# Side-chain swaps in a minibinder against a terpene synthase metal-binding domain

A tryptophan stands out on the helical surface of this target, a terpene synthase metal-binding domain-containing protein from rosids. It belongs to a site that mixes hydrophobic and charged side chains, against which an 81-residue, three-helix minibinder is modelled. All structures and binding outcomes here are computed predictions, untested by experiment.

Target sequence: MLQLLHRKELSEICRWWKDLDFQKKLPYARDRVVEDYFWILGVYFEPQYSLGRKILTKVIAMTSIMDDTYDSYATYDELVPYTNAIERWDIKCIDQLPKYMKLNYKALLDVYEEMEQLMAKDGRQYRVEYAKNAMIQVAQSFLMEAKWTLQNYKPSFEEFKANAL

Starting binder sequence: NLREKIRRYHRLRLLIQILDNEDAINDQVEAQVKEAEEKEELSEEEKEELREELREKIEEAIQRVKDQLEEVEEELEEEMN

Backbone model:
């Protein structure tokens, strides 16, 4: 009963991840979808949270892809327009991005579009803007960390935390 | 390794930022109260008791994430300083 619900949720999330095809298109990106789901399940395990769990898992999975993009693959010169596109949150920005970043950016926007549609049904669409602002702050923090790496600067924990806040 | 702890730190912080939100908590509580009303009639007093119970459970779940964040922060502080 409850296990069947959780298995179905995980199956749907894994299908979503497989359809993105990042394993072939973005080989640098680590697959953490299953780990992210079980982590969120540990926080919200009751049946009534089913939709929230799926959306949160997708958001966290997109954050993991972004983290890998910022710290492992992209050059700083590529990351500046990528961060600008996230700050603007507009699909038209996609033309400014390298091909592989178009995939990341579109997937990110699609997850939040799904969130908007779900929140609109309940009259809670305003909450999506809060979630967008949180993601923008994360991207800005990642850009600064990338800048530190480019400069061979090693921050103290205090500097790291102040940037992440 | 250090990089993996940094990645975990960012995931935990984002999750808390999304979950530890008064509007989000209230929305979840009200949704569960509404679902409970569909199954049986509840007095206003019974609904208020349910709201308090649900809020407490949600806050405990958020606190578990915050505790994990604190653990990662201690590890990062030791390794970075």
């Amino acid at each position: 009963m409850l296990q069947l619900l959780h298995r179905k949720e995980l199956s749907e999330i894994c299908r979503w991840w497989k359809d993105l095809d990042f394993q072939k298109k973005l080989p640098y990106a680590r697959d953490r979808v299953v780990e992210d789901y079980f982590w969120i399940l540990g926080v919200y395990f009751e049946p009534q949270y089913s939709l929230g769990r799926k959306i949160l898992t997708k958001v966290i999975a997109m954050t993991s892809i972004m983290d890998d993009t910022y710290d492992s693959y992209a050059t700083y010169d590529e990351l500046v327009p990528y961060t600008n596109a996230i700050e603007r949150w507009d699909i038209k920005c996609i033309d400014q991005l390298p091909k592989y970043m178009k995939l990341n950016y579109k997937a990110l926007l699609d997850v939040y579009e799904e969130m908007e549609q779900l929140m609109a049904k309940d009259g809670r669409q305003y909450r999506v803007e809060y979630a967008k602002n949180a993601m923008i702050q994360v991207a800005q923090s990642f850009l600064m960390e990338a800048k530190w790496t480019l400069q061979n600067y090693k921050p103290s924990f205090e500097e790291f935390k102040a940037n992440a806040l | 390794n250090l990089r993996e702890k940094i990645r975990r730190y960012h995931r935990l912080r984002l999750l808390i930022q999304i979950l530890d939100n008064e509007d989000a908590i209230n929305d979840q509580v009200e949704a569960q109260v509404k679902e409970a009303e569909e199954k049986e009639e509840l007095s206003e007093e019974e609904k208020e008791e349910l709201r308090e119970e649900l809020r407490e459970k949600i806050e405990e779940a958020i606190q578990r994430v915050k505790d994990q964040l604190e653990e990662v922060e201690e590890e990062l502080e030791e390794e970075m300083n």

Each variant makes one or more swaps in the working design, which is the best binder so far and initially the starting sequence.

## Helix 1 and its flanks

The variant carrying R13I, L14E, L15V and M80D is predicted to bind far less tightly than the working design and is dropped. It cannot be placed reliably on the target, so only the old contacts offer clues. Binder Leu14 originally sits among target Ile60, Thr63, Ala134 and Val138, and binder Met80 lies against target Pro155, Phe157 and Phe160. Carboxylates probably suit neither largely nonpolar patch, although no swap is tested alone.

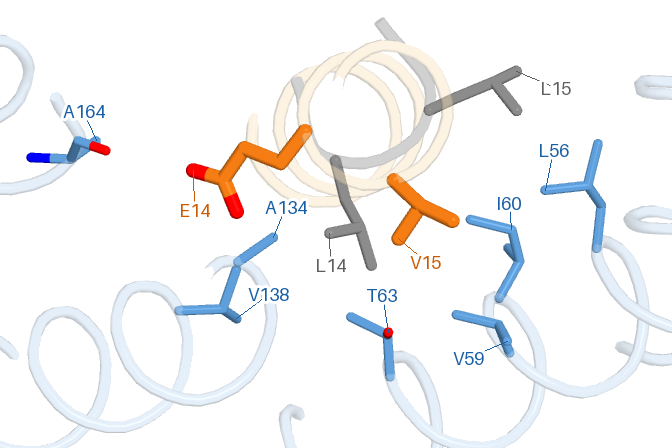
L14E and L15V are laid onto the earlier design's pose near target Ile60, Thr63, Ala134 and Val138, with old side chains gray, new ones orange and target residues blue. Here and below, any dashes link polar atoms that lie close in one sampled model; the text goes by what most predictions agree on, which may be fewer bonds.

Predicted affinity after I6V, R13Y, D23E and A24R stands about level with that of the working design, which stays unchanged. Binder Val6 still reaches target Phe160, while binder Tyr13 keeps target Leu165 but loses Ala164. On binder helix 2, Glu23 and Arg24 settle against target Tyr126 and Arg127, respectively, with no evident net benefit.

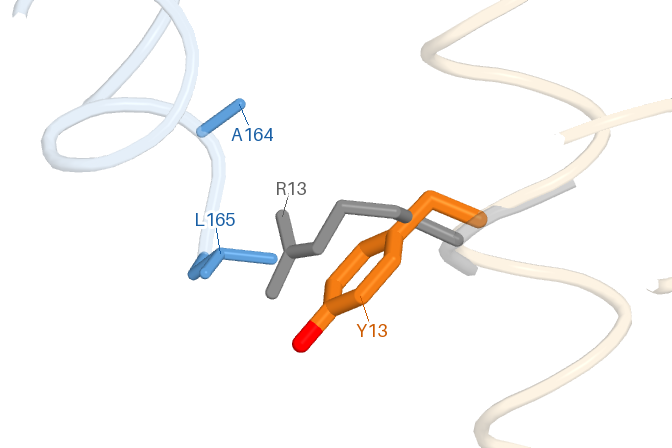
R13Y is shown beside target Ala164 and Leu165.

With L12Y, the binder is expected to bind much as before, and the swap is not kept. Tyrosine rests against target Trp39 as leucine does, so a ring seems to add little here. Binder Gln17 and Asn21 lose their contacts with target Tyr130.

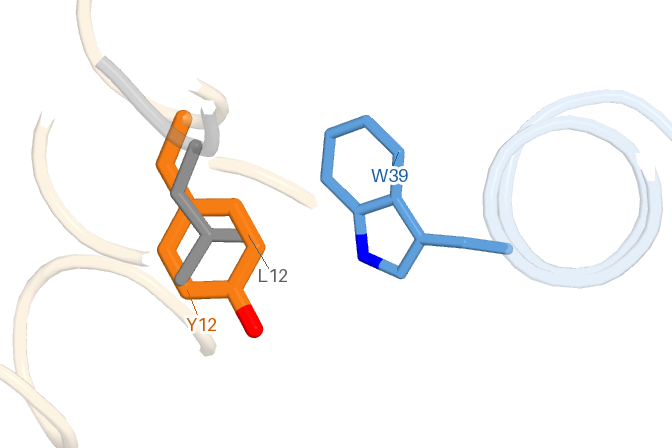
L12Y is shown beside target Trp39.

R13I, L19K, E35A and I58L leave computed binding essentially flat and are not carried forward. Binder Ile13 preserves the contacts with target Ala164 and Leu165, and binder Leu58 meets target Tyr49 more fully. Binder Lys19 still lies along target Tyr44 but brings a positive charge near target Arg127. Small gains and costs may cancel.

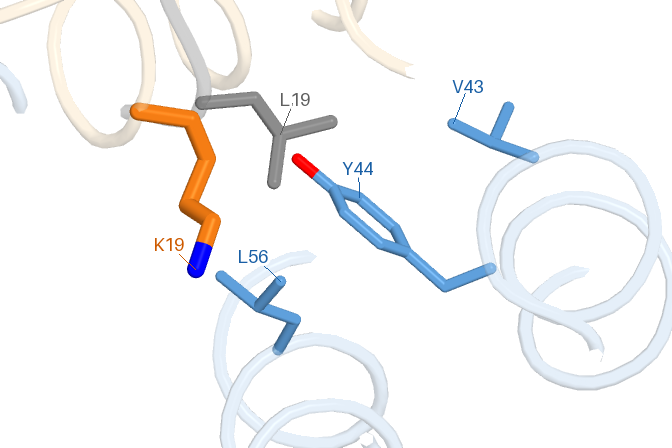
L19K is shown with target Val43, Tyr44 and Leu56.

## Polar contacts and nearby aromatic residues

For predicted binding, the combination of E4D, Q28M, Q32I and N81M is harmful, and it is discarded. Binder Met28 and Ile32 remain against the target, but cannot make the glutamines' hydrogen bonds to target Tyr44, Gln48 and Tyr49. Binder Met81 likewise gives up hydrogen bonds to target Glu158 and the Phe157 backbone. The salt bridge from binder position 4 moves from target Arg32 to Arg30. Lost hydrogen bonding is a plausible shared cause.

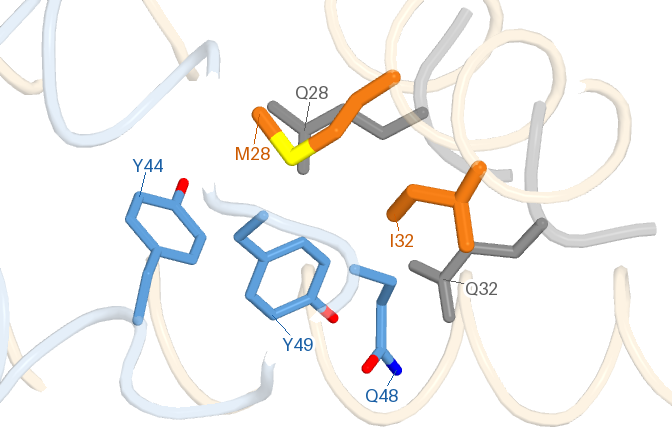
Q32I and Q28M are shown with target Tyr44, Gln48 and Tyr49.

Modelled binding after R3K, H10W, Q17E and N21D is weaker, so the working design stands. Binder Lys3 retains the salt bridge to target Asp71. Binder Trp10 keeps the hydrogen bond to target Glu145 and also reaches target Val138, Ser141 and Ala164. However, binder Glu17 loses hydrogen bonds to target Tyr130 and Gln137, and binder Asp21 leaves that tyrosine. The bigger ring's extra contacts do not secure a better interface in this combination.

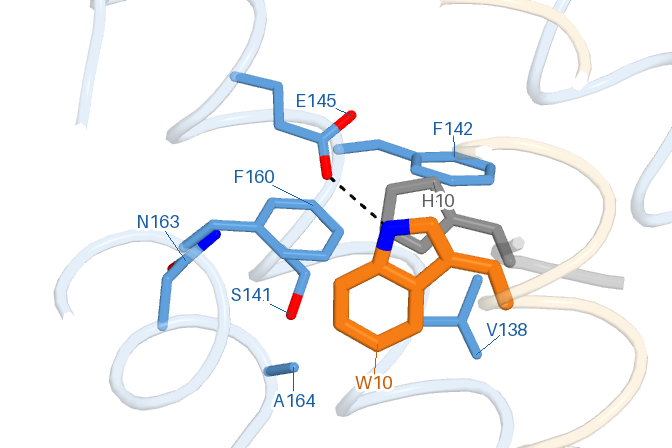
H10W is shown among target Val138, Ser141, Phe142, Glu145, Phe160 and Ala164.

The L12F variant is predicted to bind about as tightly as the working design and is not adopted. Phenylalanine contacts target Trp39, as leucine and tyrosine do, which suggests that any of the three supplies enough nonpolar surface.

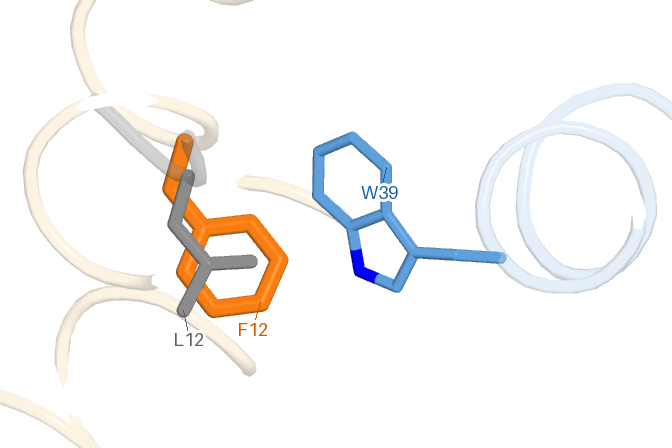
L12F is shown beside target Trp39.

## The phenylalanine patch and other edges of the site

Computed affinity after E4Q, I58A, E73D and L76Y falls far below that of the working design, and the set is rejected. Neutral Gln4 on the binder loses the salt bridge to target Arg32. Binder Tyr76 gains a hydrogen bond to the backbone of target Phe157 but no longer covers Phe160. Binder Asp73 still pairs with target Lys161, and binder Ala58 only grazes target Tyr49. The lost charge pair and hydrophobic contact may both contribute.

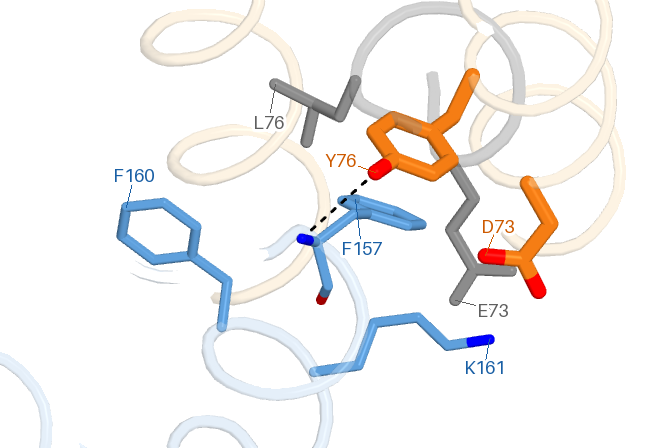
E73D and L76Y are shown with target Phe157, Phe160 and Lys161.

Given Q17S alone, the binder is expected to bind about as readily as before, and glutamine stays. Serine keeps the backbone hydrogen bond with target Tyr130 but no longer reaches target Ala134 or Gln137. Those side-chain contacts appear dispensable in this setting.

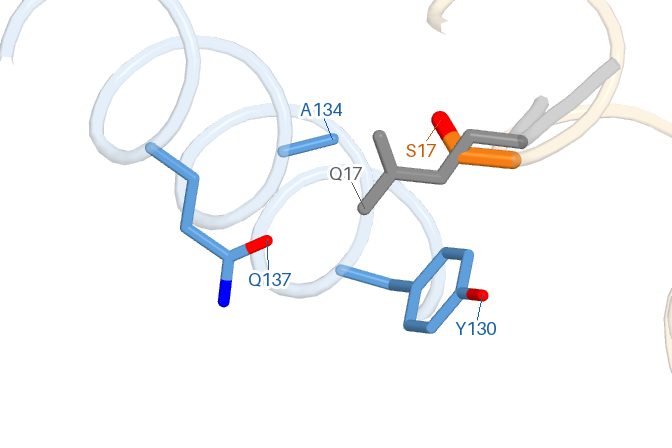
Q17S is shown with target Tyr130, Ala134 and Gln137.

I6M, Q32A, L76F and M80T bring predicted binding down and are set aside. Binder Met6 and Phe76 keep their predecessors' partners. In contrast, binder Ala32 loses target Gln48 and Tyr49, while binder Thr80 merely brushes target Phe157, where methionine spans Pro155, Phe157 and Phe160. The shortened side chains are the likelier causes.

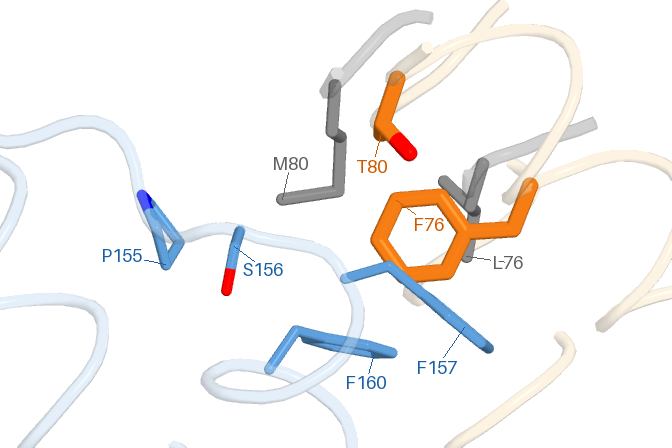
M80T and L76F are shown with target Pro155, Ser156, Phe157 and Phe160.

## The centre of the site

R11I is beneficial for predicted binding, and this variant becomes the working design. Binder Arg11 forms salt bridges with target Glu35 and Asp36, but also lies near the positive Arg32 and against the hydrophobic Trp39 and Ile60. Isoleucine keeps those hydrophobic partners and adds target Thr63. Because the swap is made alone, the gain belongs to it. A compact nonpolar side chain probably fits well enough, and relieves enough repulsion, to outweigh the lost salt bridges.

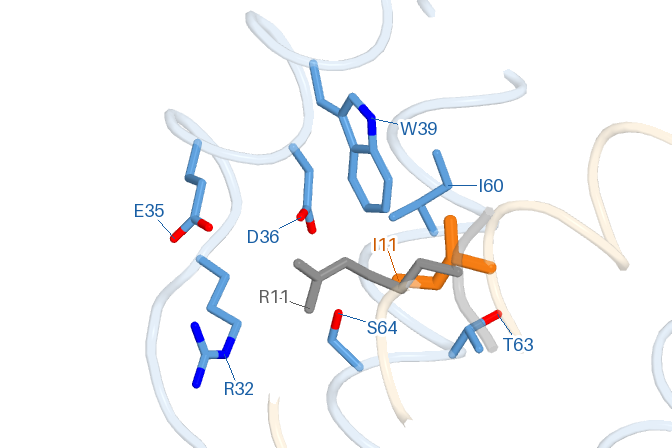
R11I is shown among target Arg32, Glu35, Asp36, Trp39, Ile60 and Thr63.

Binding after H10V, L14N, R64I and L76F is predicted to be much weaker, and none is retained. No dependable bound arrangement emerges. In the working design, binder His10 hydrogen-bonds to target Glu145, binder Arg64 pairs with target Glu46, and binder Leu14 nestles against target Ala134, Met135 and Val138. Removing the polar partners while putting an amide in a hydrophobic patch could explain the loss.

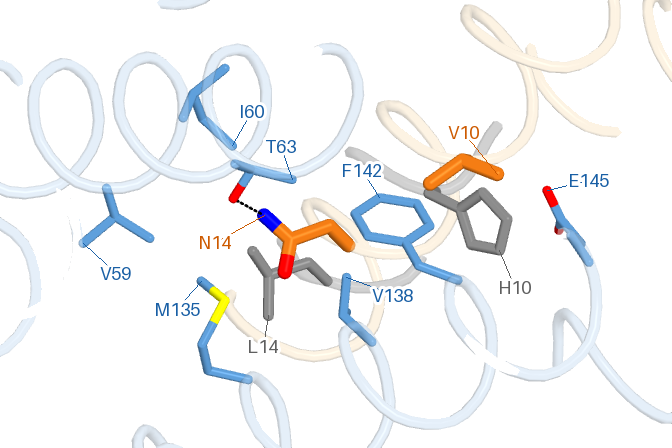
H10V and L14N are shown with target Ile60, Thr63, Met135, Val138, Phe142 and Glu145.

The variant with I18V, E30L, L76I and E77M is modelled to bind about as tightly as the working design and does not replace it. Binder Val18 keeps target Ala131 but loses Leu56, and binder position 30 has no lasting target contact either way. Binder Ile76 and Met77 preserve their contacts on the target's phenylalanine patch, consistent with the small effect.

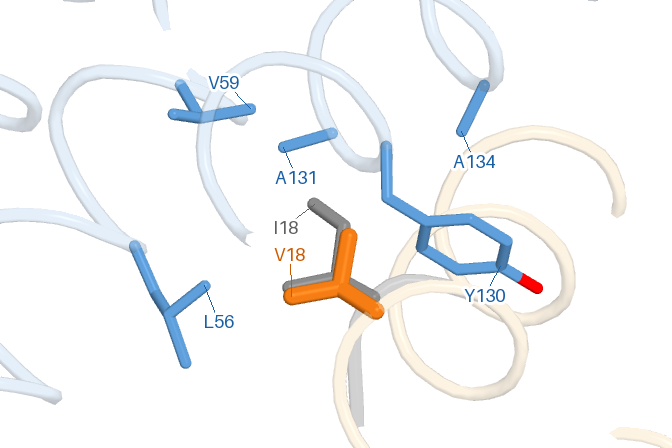
I18V is shown with target Leu56, Val59, Tyr130, Ala131 and Ala134.

Predicted affinity after L14D, I18M, A24M and E77D stands far below that of the working design, so these swaps are dropped. Binder Asp14 hydrogen-bonds to target Thr63 but abandons target Ala134, Met135 and Val138. Binder Met18 shifts from target Ala131 toward Val59, while the other swaps change their contacts little. Every variant with a polar residue at binder position 14 fares far worse, suggesting a need for hydrophobicity there, though other swaps always accompany it.

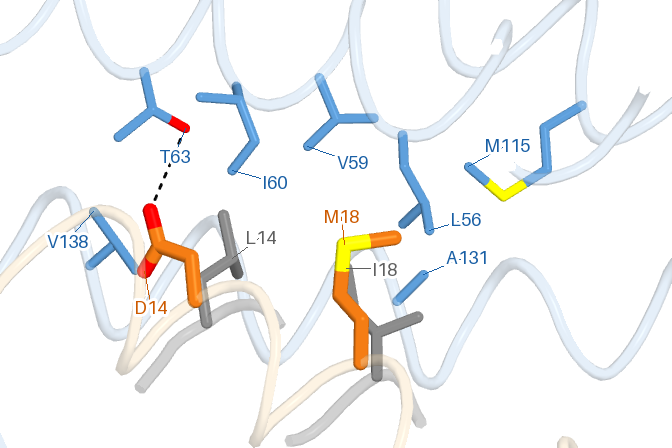
L14D and I18M are shown with target Leu56, Val59, Thr63, Ala131 and Val138.

## The tyrosine-rich flank and adjoining centre

With I6Q, L19Q, A24V and I58L, the binder is expected to bind more readily, and all four swaps join the working design. Binder Val24 rests against target Arg127 and Tyr130, where alanine makes no sustained contact, and nearby binder Asp23 and Asp27 engage target Tyr126. Binder Gln6 and Leu58 keep the existing contacts, while binder Gln19 only skims target Tyr44, Leu56 and Arg127. Closer seating of binder helix 2 is a reasonable explanation, but A24V is not tested alone.

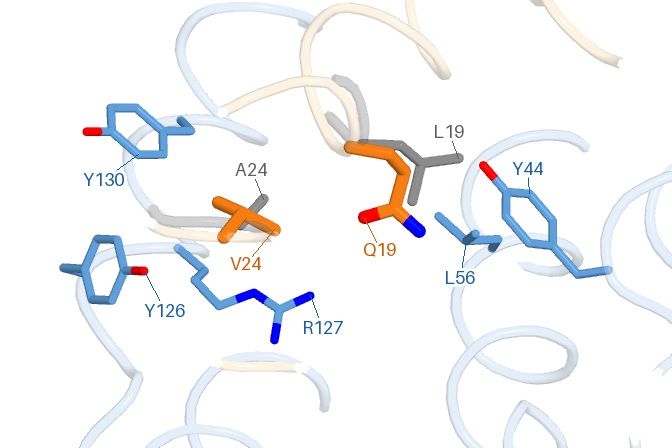
L19Q and A24V are shown with target Tyr44, Leu56, Tyr126, Arg127 and Tyr130.

I11R, I18M, L58I and A61S move computed binding down from the working design and are not kept. Restored binder Arg11 hydrogen-bonds to target Ser64, but again approaches target Arg32, loses Thr63 and does not recover its earlier salt bridges. Binder Ile58 loses the backbone hydrogen bond with target Tyr49. Binder Met18 trades target Ala131 for Leu56 and Val59, and binder Ser61 hydrogen-bonds to the backbone of target Val43. The outcome agrees with a preference for isoleucine at binder position 11, although the other swaps may contribute.

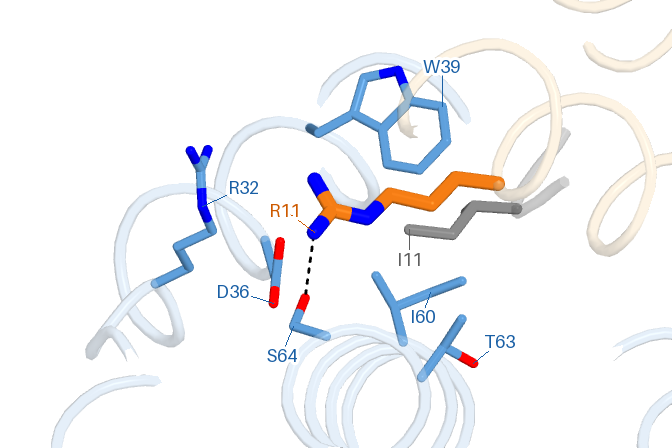
I11R is shown among target Arg32, Asp36, Trp39, Ile60, Thr63 and Ser64.

## The whole interface

The best design overall carries I6Q, R11I, L19Q, A24V and I58L. It is predicted to bind far better than the starting binder, and its interface is modelled with confidence.

Final binder sequence: NLREKQRRYHILRLLIQIQDNEDVINDQVEAQVKEAEEKEELSEEEKEELREELREKLEEAIQRVKDQLEEVEEELEEEMN

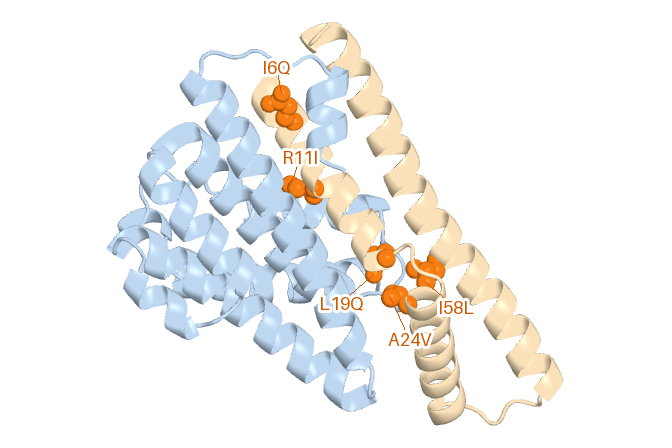
The final complex is shown with the target pale blue, the binder pale orange and the side chains that differ from the start as orange spheres.

The predictions favor a hydrophobic face on binder helix 1. The clearest evidence is for isoleucine over arginine at position 11, against target Trp39, Ile60 and Thr63. Grouped swaps also support binder Leu14 against target Ala134, Met135 and Val138, binder Val24 against target Arg127 and Tyr130, and binder Met80 with leucine or isoleucine at 76 over target Phe157 and Phe160.

Around these contacts, and again on grouped evidence, the predictions favor keeping polar partners: binder Glu4 for target Arg32, binder His10 for target Glu145, binder Asn81 for target Glu158, and glutamines at binder positions 28 and 32. Aromatic rings at binder position 12 bring no predicted gain. The binder changes that the predictions suggest avoiding are a polar or acidic residue at 14, a short polar one at 80, and arginine at 11 beside target Arg32.